Researcher: The surface to be covered is a patch of strands and loops on a DUF1508 domain-containing protein from Flavobacteriaceae.

The target sequence is MIFLDKNEFGYTFKIQAESHESLLESKLFSTKEEANQLIEGLKNTSVTHFTFERKTNNNGEFLFNMKDATGNLIGTSQSYNSEAGMQNGIKNLKTILVTLKA

The starting binder is a nanobody, numbered sequentially along its chain: QVQLQESGGGLVQAGDSLRLSCAASGRIISINPMGWFRQAPGKEREFVAASYLNELYADSVKGRFTISRNNAKNTVYLQMNSLKPEDTAVYYCVATVRVRSSDGSGPILKTYWGQGTQVTVSS

Modelled complex:
Amino acid sequence: MIFLDKNEFGYTFKIQAESHESLLESKLFSTKEEANQLIEGLKNTSVTHFTFERKTNNNGEFLFNMKDATGNLIGTSQSYNSEAGMQNGIKNLKTILVTLKA
Amino acid sequence: QVQLQESGGGLVQAGDSLRLSCAASGRIISINPMGWFRQAPGKEREFVAASYLNELYADSVKGRFTISRNNAKNTVYLQMNSLKPEDTAVYYCVATVRVRSSDGSGPILKTYWGQGTQVTVSS
Repeated sequence: MIFLDKNEFGYTFKIQAESHESLLESKLFSTKEEANQLIEGLKNTSVTHFTFERKTNNNGEFLFNMKDATGNLIGTSQSYNSEAGMQNGIKNLKTILVTLKA
Repeated sequence: QVQLQESGGGLVQAGDSLRLSCAASGRIISINPMGWFRQAPGKEREFVAASYLNELYADSVKGRFTISRNNAKNTVYLQMNSLKPEDTAVYYCVATVRVRSSDGSGPILKTYWGQGTQVTVSS
């Protein structure tokens, strides 16, 4: 599920699993229209065109950054305590993205 | 509670640089966007810059101002170069913060504003 949020600075969107697990939080957009354009792009782009860059934060936790085909950041995952948890998050996110195309 | 403390404001001449800092303290689970608004006399507050996974800037400051942050210190910085008299304003730090609720329910998101720091640019 994709949820659009407004804050003092602009807009973000979140992608959650049906279990309510947070899978991705987007970068900050200055306008609602820019956020919606990227959301529509997620629905219209093959999952194989995205890159899921795996990373470790300063606390040694695992996370991933989702990027488009040109390397532009789309968003970041929650922090996971294990690499297996992070890889599961990537798989769940890909499943959601495939479902959005329907 | 969460508090935002700005520092680094002052009086400078046109063309000079200043660096503002804002540190968040208190019971913080996480800080998501942090950034700066400003308010000149007789004007409404306007967005200046924000830092999250990326950076956003108001058109009036692009190329002159740079926002950065140190997540380990919950601190955001605004480097202001090539200052103009039009940049004269009170600069407010703003942050959206996940905090623990006082009644023991789950975490909540709150937006906090600092007291502001005066930046004055003389011609």

Where does it sit?

Modeller: Its framework and all three CDR loops gather around target F9, with some residues reaching neighbouring E8. CDR2 also covers target T12, E25, K27 to S30, L73, G75 and T76. Every structure and effect here comes from computed predictions of the interface, not from measurement.

Researcher: What about L53->E with N54->I in CDR2? L53 rests on target K27, L73, G75 and T76, while N54 touches target K27 and hydrogen-bonds to the L28 backbone.

Modeller: The modelled interface deteriorates sharply, leaving no reliable pose. A charge in a partly nonpolar site and the loss of a hydrogen-bonding side chain could each be responsible.

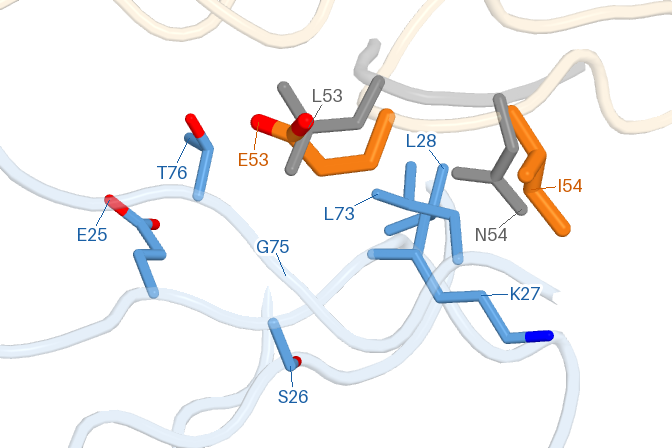
L53->E and N54->I laid onto the starting pose near target K27, L28 and L73, with old side chains gray, new ones orange and target residues blue. Throughout, dashed lines are the polar contacts of just the one model drawn; the text follows the consensus of the predictions, so the two can differ.

Researcher: In CDR1, P33 lies against target F9. What does P33->I do?

Modeller: It improves the modelled interface. Isoleucine keeps F9 and reaches target L28, plausibly linking these hydrophobic side chains, although binder V94 loses target E8. This variant becomes the parent sequence, the one that further replacements build on.

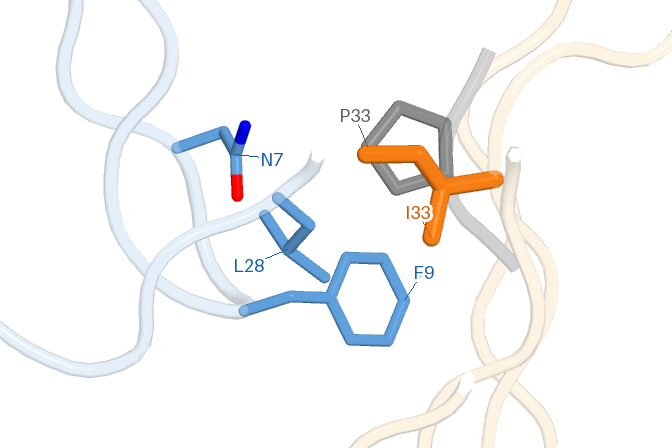
P33->I beside target N7, F9 and L28.

Researcher: Take I33->D, at that F9 and L28 contact, with V97->A at a CDR3 position that has no steady partner.

Modeller: Here the modelled interface deteriorates. D33 hydrogen-bonds to target N7 and keeps F9 but loses L28. A97 stays clear, and binder Y52 gains target E25. A carboxylate probably suits this hydrophobic spot poorly, though V97->A may contribute. The parent sequence stays.

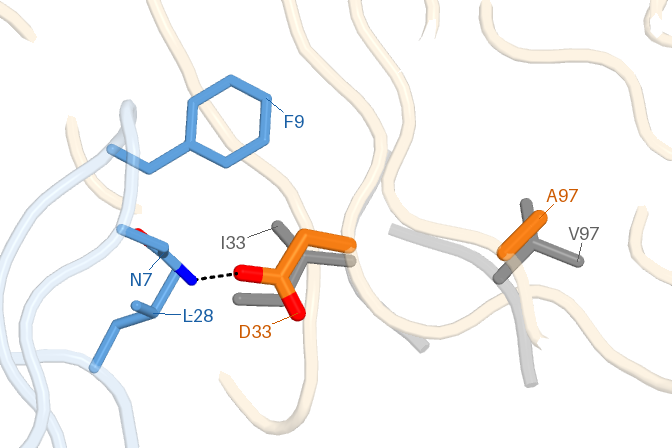
The I33->D and V97->A variant near target N7, F9 and L28.

Researcher: And I33->L with L53->F? In the parent sequence, I33 touches target F9 and L28, and L53 touches L73, G75 and T76.

Modeller: The modelled interface is essentially unchanged, so neither is kept. L33 adds target N7, F53 trades L73 and G75 for target E25, and binder Y52 picks up target T12. Gains and losses may cancel.

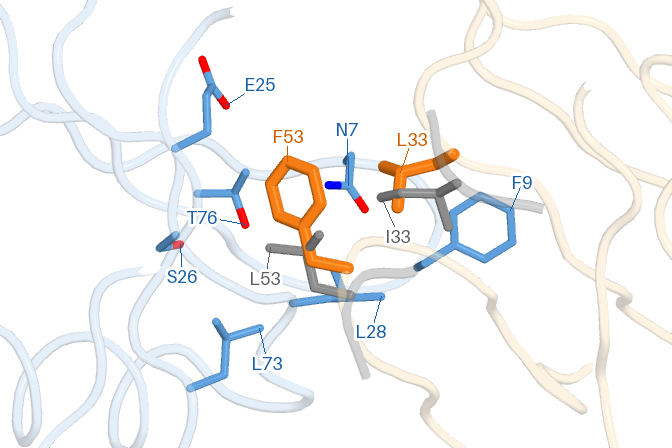
L53->F and I33->L among target F9, E25, L28 and T76.

Researcher: What if L53->D alone faces target L73, G75 and T76?

Modeller: The modelled interface deteriorates, and leucine stays. Aspartate hydrogen-bonds to T76, and binder N54 gains packing on target L28, but that apparently cannot repay the lost nonpolar contact with L73 and G75.

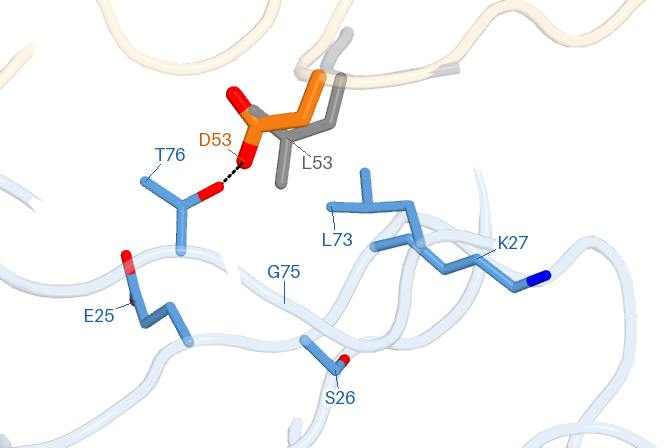
L53->D near target L73, G75 and T76.

Researcher: Consider I33->Y, Y52->M, N54->Y and L56->I. All the old residues contact target L28. I33 also touches F9, Y52 and N54 touch K27, and L56 touches F29 and S30.

Modeller: A large deterioration of the modelled interface follows, with no dependable pose. So much changes around L28 that no single replacement can be blamed, and none is kept.

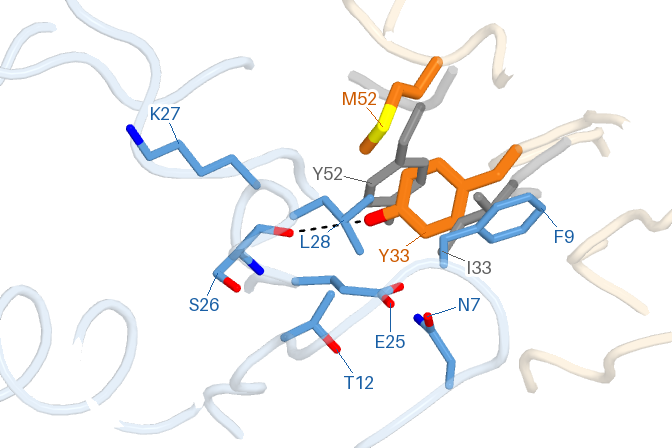
I33->Y and Y52->M from this variant, near target F9, K27 and L28.

Researcher: Suppose I33->Y, by target F9 and L28, is paired with Y52->V, by K27 and L28.

Modeller: Again the modelled interface deteriorates severely and the pose is uncertain, so the parent sequence stands. Tyrosine may fit badly at 33, or position 52 may need its broad ring. Both variants change both positions, so the causes remain entangled.

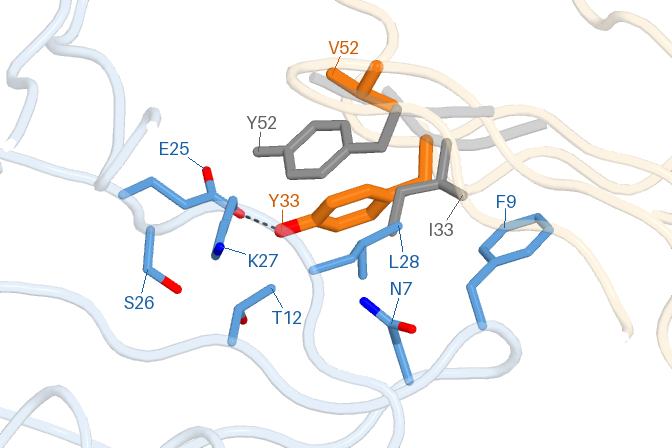
I33->Y and Y52->V near target F9, E25, K27 and L28.

Researcher: How about N32->K in CDR1 and T96->I in CDR3? N32 has no steady contact, and T96 only grazes target F9.

Modeller: Together they improve the modelled interface and enter the parent sequence. K32 forms a salt bridge with target E25, and I96 packs against target N7 and F9. Binder N54 gains packing on target L28 as I33 loses it. Charge pairing and better cover of the F9 ring are both plausible causes.

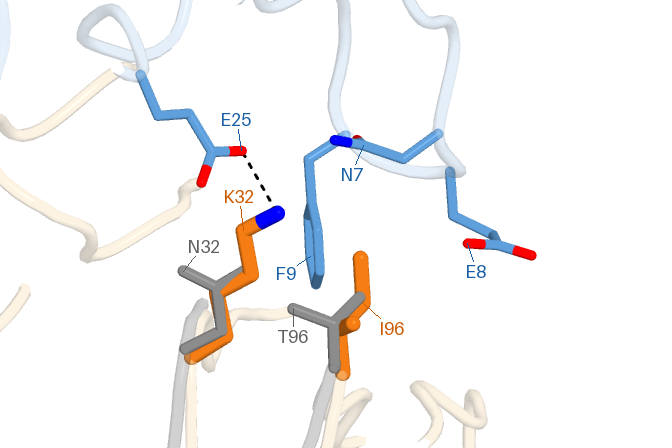
T96->I and N32->K with target N7, E8, F9 and E25.

Researcher: I29 in CDR1 makes no lasting contact. Does I29->L matter?

Modeller: The modelled interface holds level. Leucine also stays off the target, which probably explains the indifference, and it is not adopted.

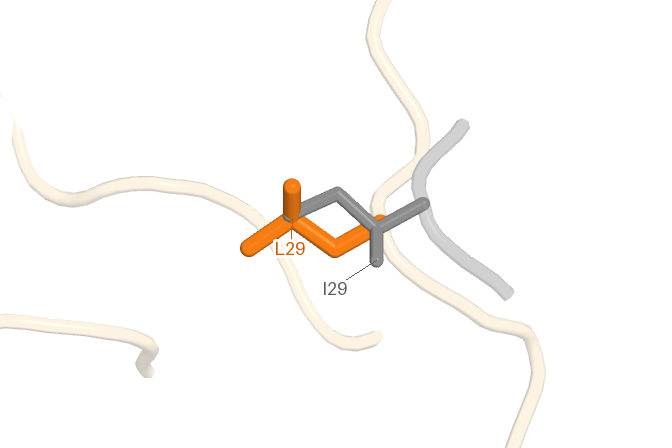
I29->L, with no target residue close enough to draw.

Researcher: And E55->T, at a CDR2 position likewise without a steady partner?

Modeller: There is no appreciable change in the modelled interface. Threonine finds no partner either, so the charge seems unimportant here. E55 stays for now.

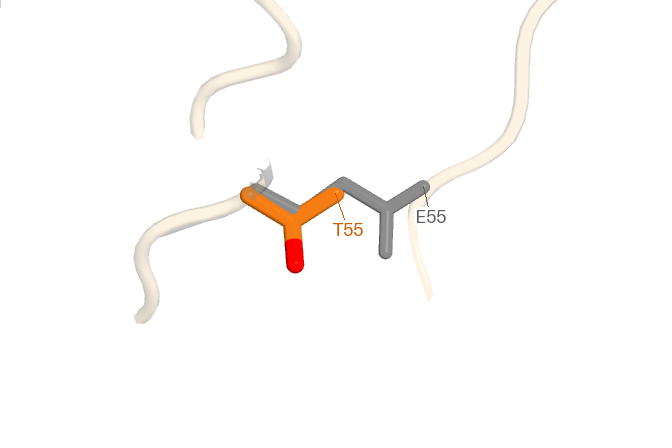
E55->T, with no target residue within drawing range.

Researcher: Try K32->A, L53->K, N54->L and T111->S. K32 pairs with target E25, L53 sits by K27 and L73, N54 bonds to the L28 backbone, and T111 in CDR3 hydrogen-bonds to E8.

Modeller: The modelled interface deteriorates drastically, and no trustworthy pose remains. The variant removes the groups behind the salt bridge and backbone bond and puts a positive charge near target K27. Any of these could matter, and all four replacements are dropped.

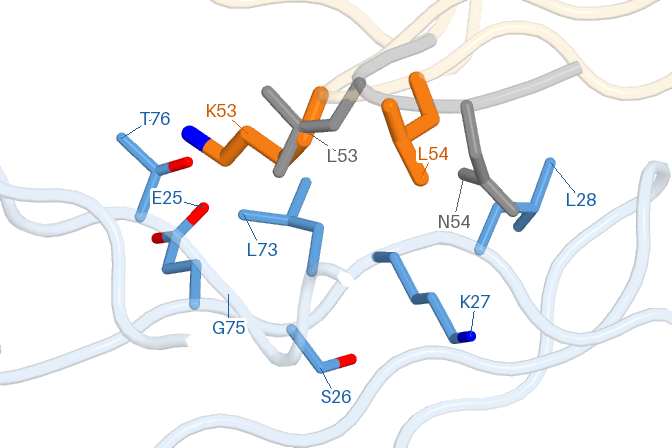
L53->K and N54->L from this variant, near target K27, L28 and L73.

Researcher: What of I33->P, L53->I, I108->V and L109->P? I33 touches target F9, L53 covers K27, L73, G75 and T76, and the CDR3 pair has no steady contacts.

Modeller: The modelled interface stays about the same, as does the parent sequence. P33 touches F9 and L28, I53 keeps leucine's partners, the CDR3 pair remains clear, and binder Y52 gains target E25. Proline is tolerable in this combination, so isoleucine's earlier advantage may depend on context.

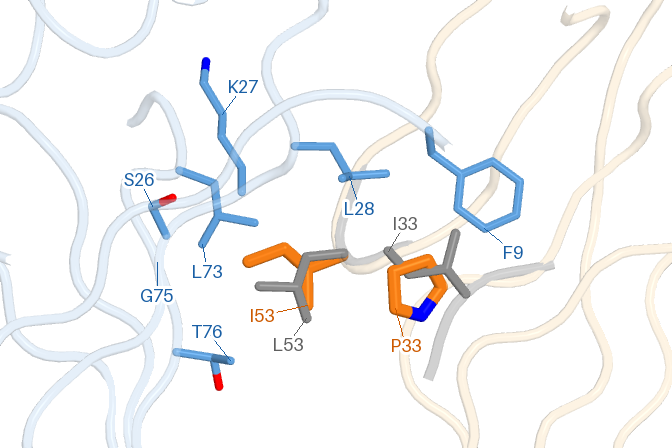
L53->I and I33->P near target F9, K27, L28 and L73.

Researcher: In CDR3, V94 touches target F9, and I96 touches N7 and F9. What happens with V94->Y and I96->P?

Modeller: They make the modelled interface deteriorate and are left behind. Y94 contacts target E8 and F9, but P96 only skims F9, and binder T111 loses its hydrogen bond and packing with E8. The ring may crowd T111 out while proline leaves F9 less covered.

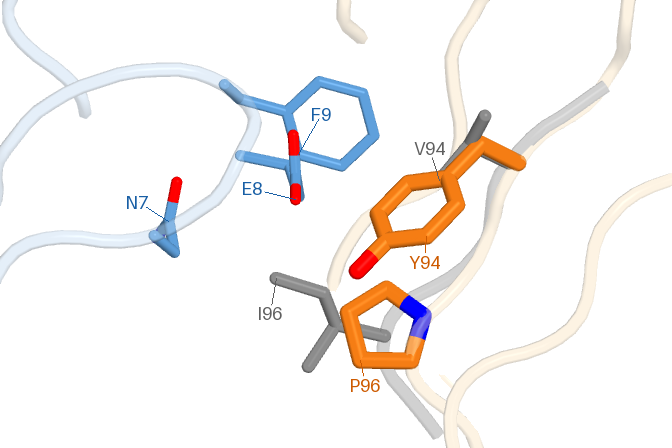
V94->Y and I96->P beside target N7, E8 and F9.

Researcher: Now K32->I, A50->G, L53->I and V94->F. K32 pairs with target E25, A50 in CDR2 and V94 touch F9, and L53 covers the L73 patch.

Modeller: The deterioration in the modelled interface is large, and nothing carries forward. The salt bridge disappears and G50 hardly reaches F9, while I53 keeps the old contacts. F94 touches E8 and F9, and T111 again loses E8, suggesting that rings at 94 interfere. The losses probably add up.

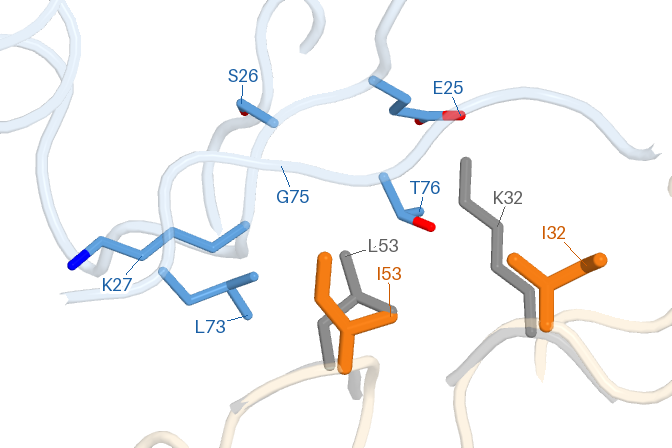
L53->I and K32->I from this variant, near target E25, K27 and L73.

Researcher: What about I31->V, I33->M, L53->I and E55->T? I33 touches target F9, L53 covers that same patch, and I31 in CDR1 and E55 lack steady contacts.

Modeller: The modelled interface improves, and all four join the parent sequence. M33 spans target F9 and L28, I53 preserves leucine's contacts, and V31 and T55 stay clear. Methionine's flexible reach may help, but no variant isolates it.

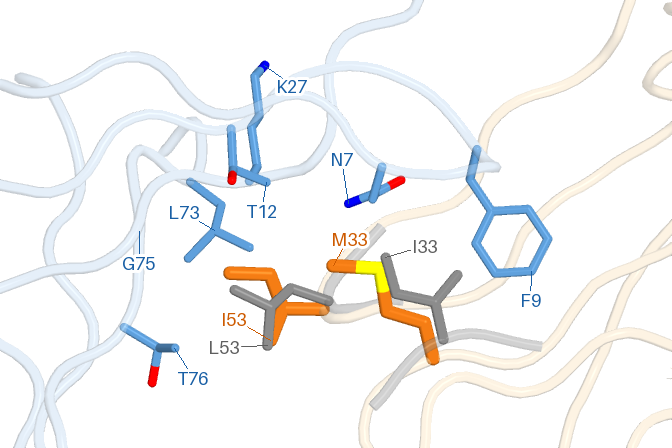
L53->I and I33->M near target F9, K27, L73 and T76.

Researcher: N54 packs against target K27 and L28 and bonds to the L28 backbone. How does N54->D fare?

Modeller: With that replacement the modelled interface deteriorates, so asparagine stays. D54 retains the hydrogen bond and K27, but packing on L28 goes for both it and binder Y52, and binder L56 loses target F29. Despite the nearby lysine, a neutral amide seems to seat this loop better.

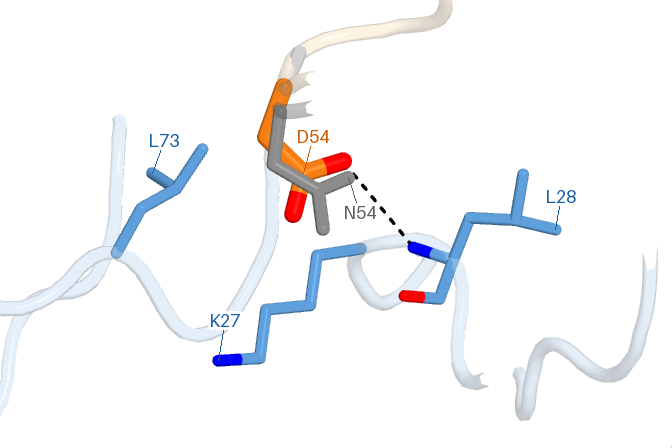
N54->D beside target K27, L28 and L73.

Researcher: And M33->F, where methionine spans target F9 and L28?

Modeller: It leaves the modelled interface much as it is. Phenylalanine keeps both and adds target T12, so there is evidently room for a ring, but no clear gain. M33 remains.

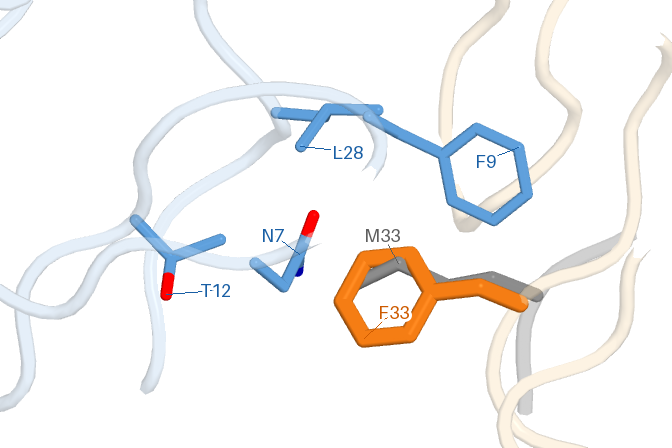
M33->F with target N7, F9, T12 and L28.

Researcher: Consider K32->R, G35->M, Y52->M and I96->V. K32 pairs with target E25, and G35 in CDR1 brushes F9. Y52 hydrogen-bonds to E25 and lies on K27 and L28, and I96 touches N7 and F9.

Modeller: The modelled interface deteriorates heavily, with no credible pose, and the variant is discarded. Every variant replacing Y52 ends this way, which points toward the tyrosine, though it never changes alone. Methionine at 35 might also crowd F9.

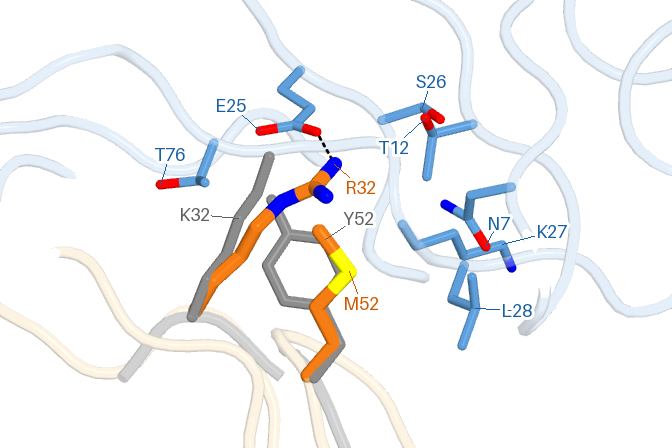
Y52->M and K32->R from this variant, near target E25, K27 and L28.

Researcher: What about M33->L, T55->N, R100->Y and I108->V? Only M33 has steady contacts, with target F9 and L28.

Modeller: This set makes the modelled interface deteriorate and is not kept. L33 retains both partners and the others remain off the target, so the contacts do not explain the decline.

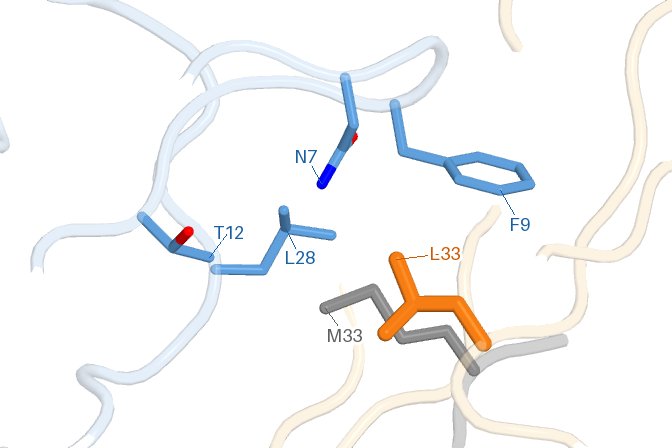
M33->L from this variant, near target N7, F9, T12 and L28.

Researcher: Which design comes out best overall?

Modeller: The parent sequence carrying I31->V, N32->K, P33->M, L53->I, E55->T and T96->I relative to the start. Its modelled interface is greatly improved and confidently predicted, though real binding is unknown.

Its sequence is QVQLQESGGGLVQAGDSLRLSCAASGRIISVKMMGWFRQAPGKEREFVAASYINTLYADSVKGRFTISRNNAKNTVYLQMNSLKPEDTAVYYCVAIVRVRSSDGSGPILKTYWGQGTQVTVSS

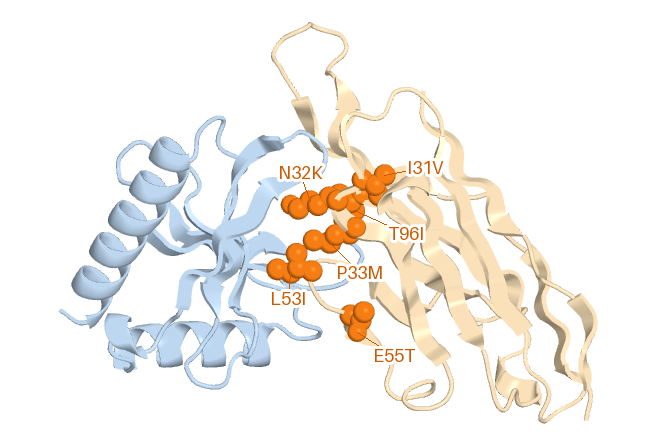
The final complex, with the target pale blue, the binder pale orange and side chains differing from the start as orange spheres.

Researcher: So what does this target want from a binder?

Modeller: The predictions favor a nonpolar surround for target F9, supplied by binder M33, F37, F47, A50, V94 and I96. Methionine or phenylalanine at 33 also reaches target L28. Along the neighbouring stretch, they favor K32 and Y52 meeting target E25, neutral N54 bonding to the L28 backbone, and L56 covering L28 to S30. Leucine or isoleucine at 53 suits the patch around target L73, and T111 supplies a hydrogen bond to target E8.

They disfavor charge at 53 and aspartate at 54. Less certainly, since these changes come only in combinations, they argue against aspartate at 33, rings at 94, proline at 96, and giving up K32 or Y52.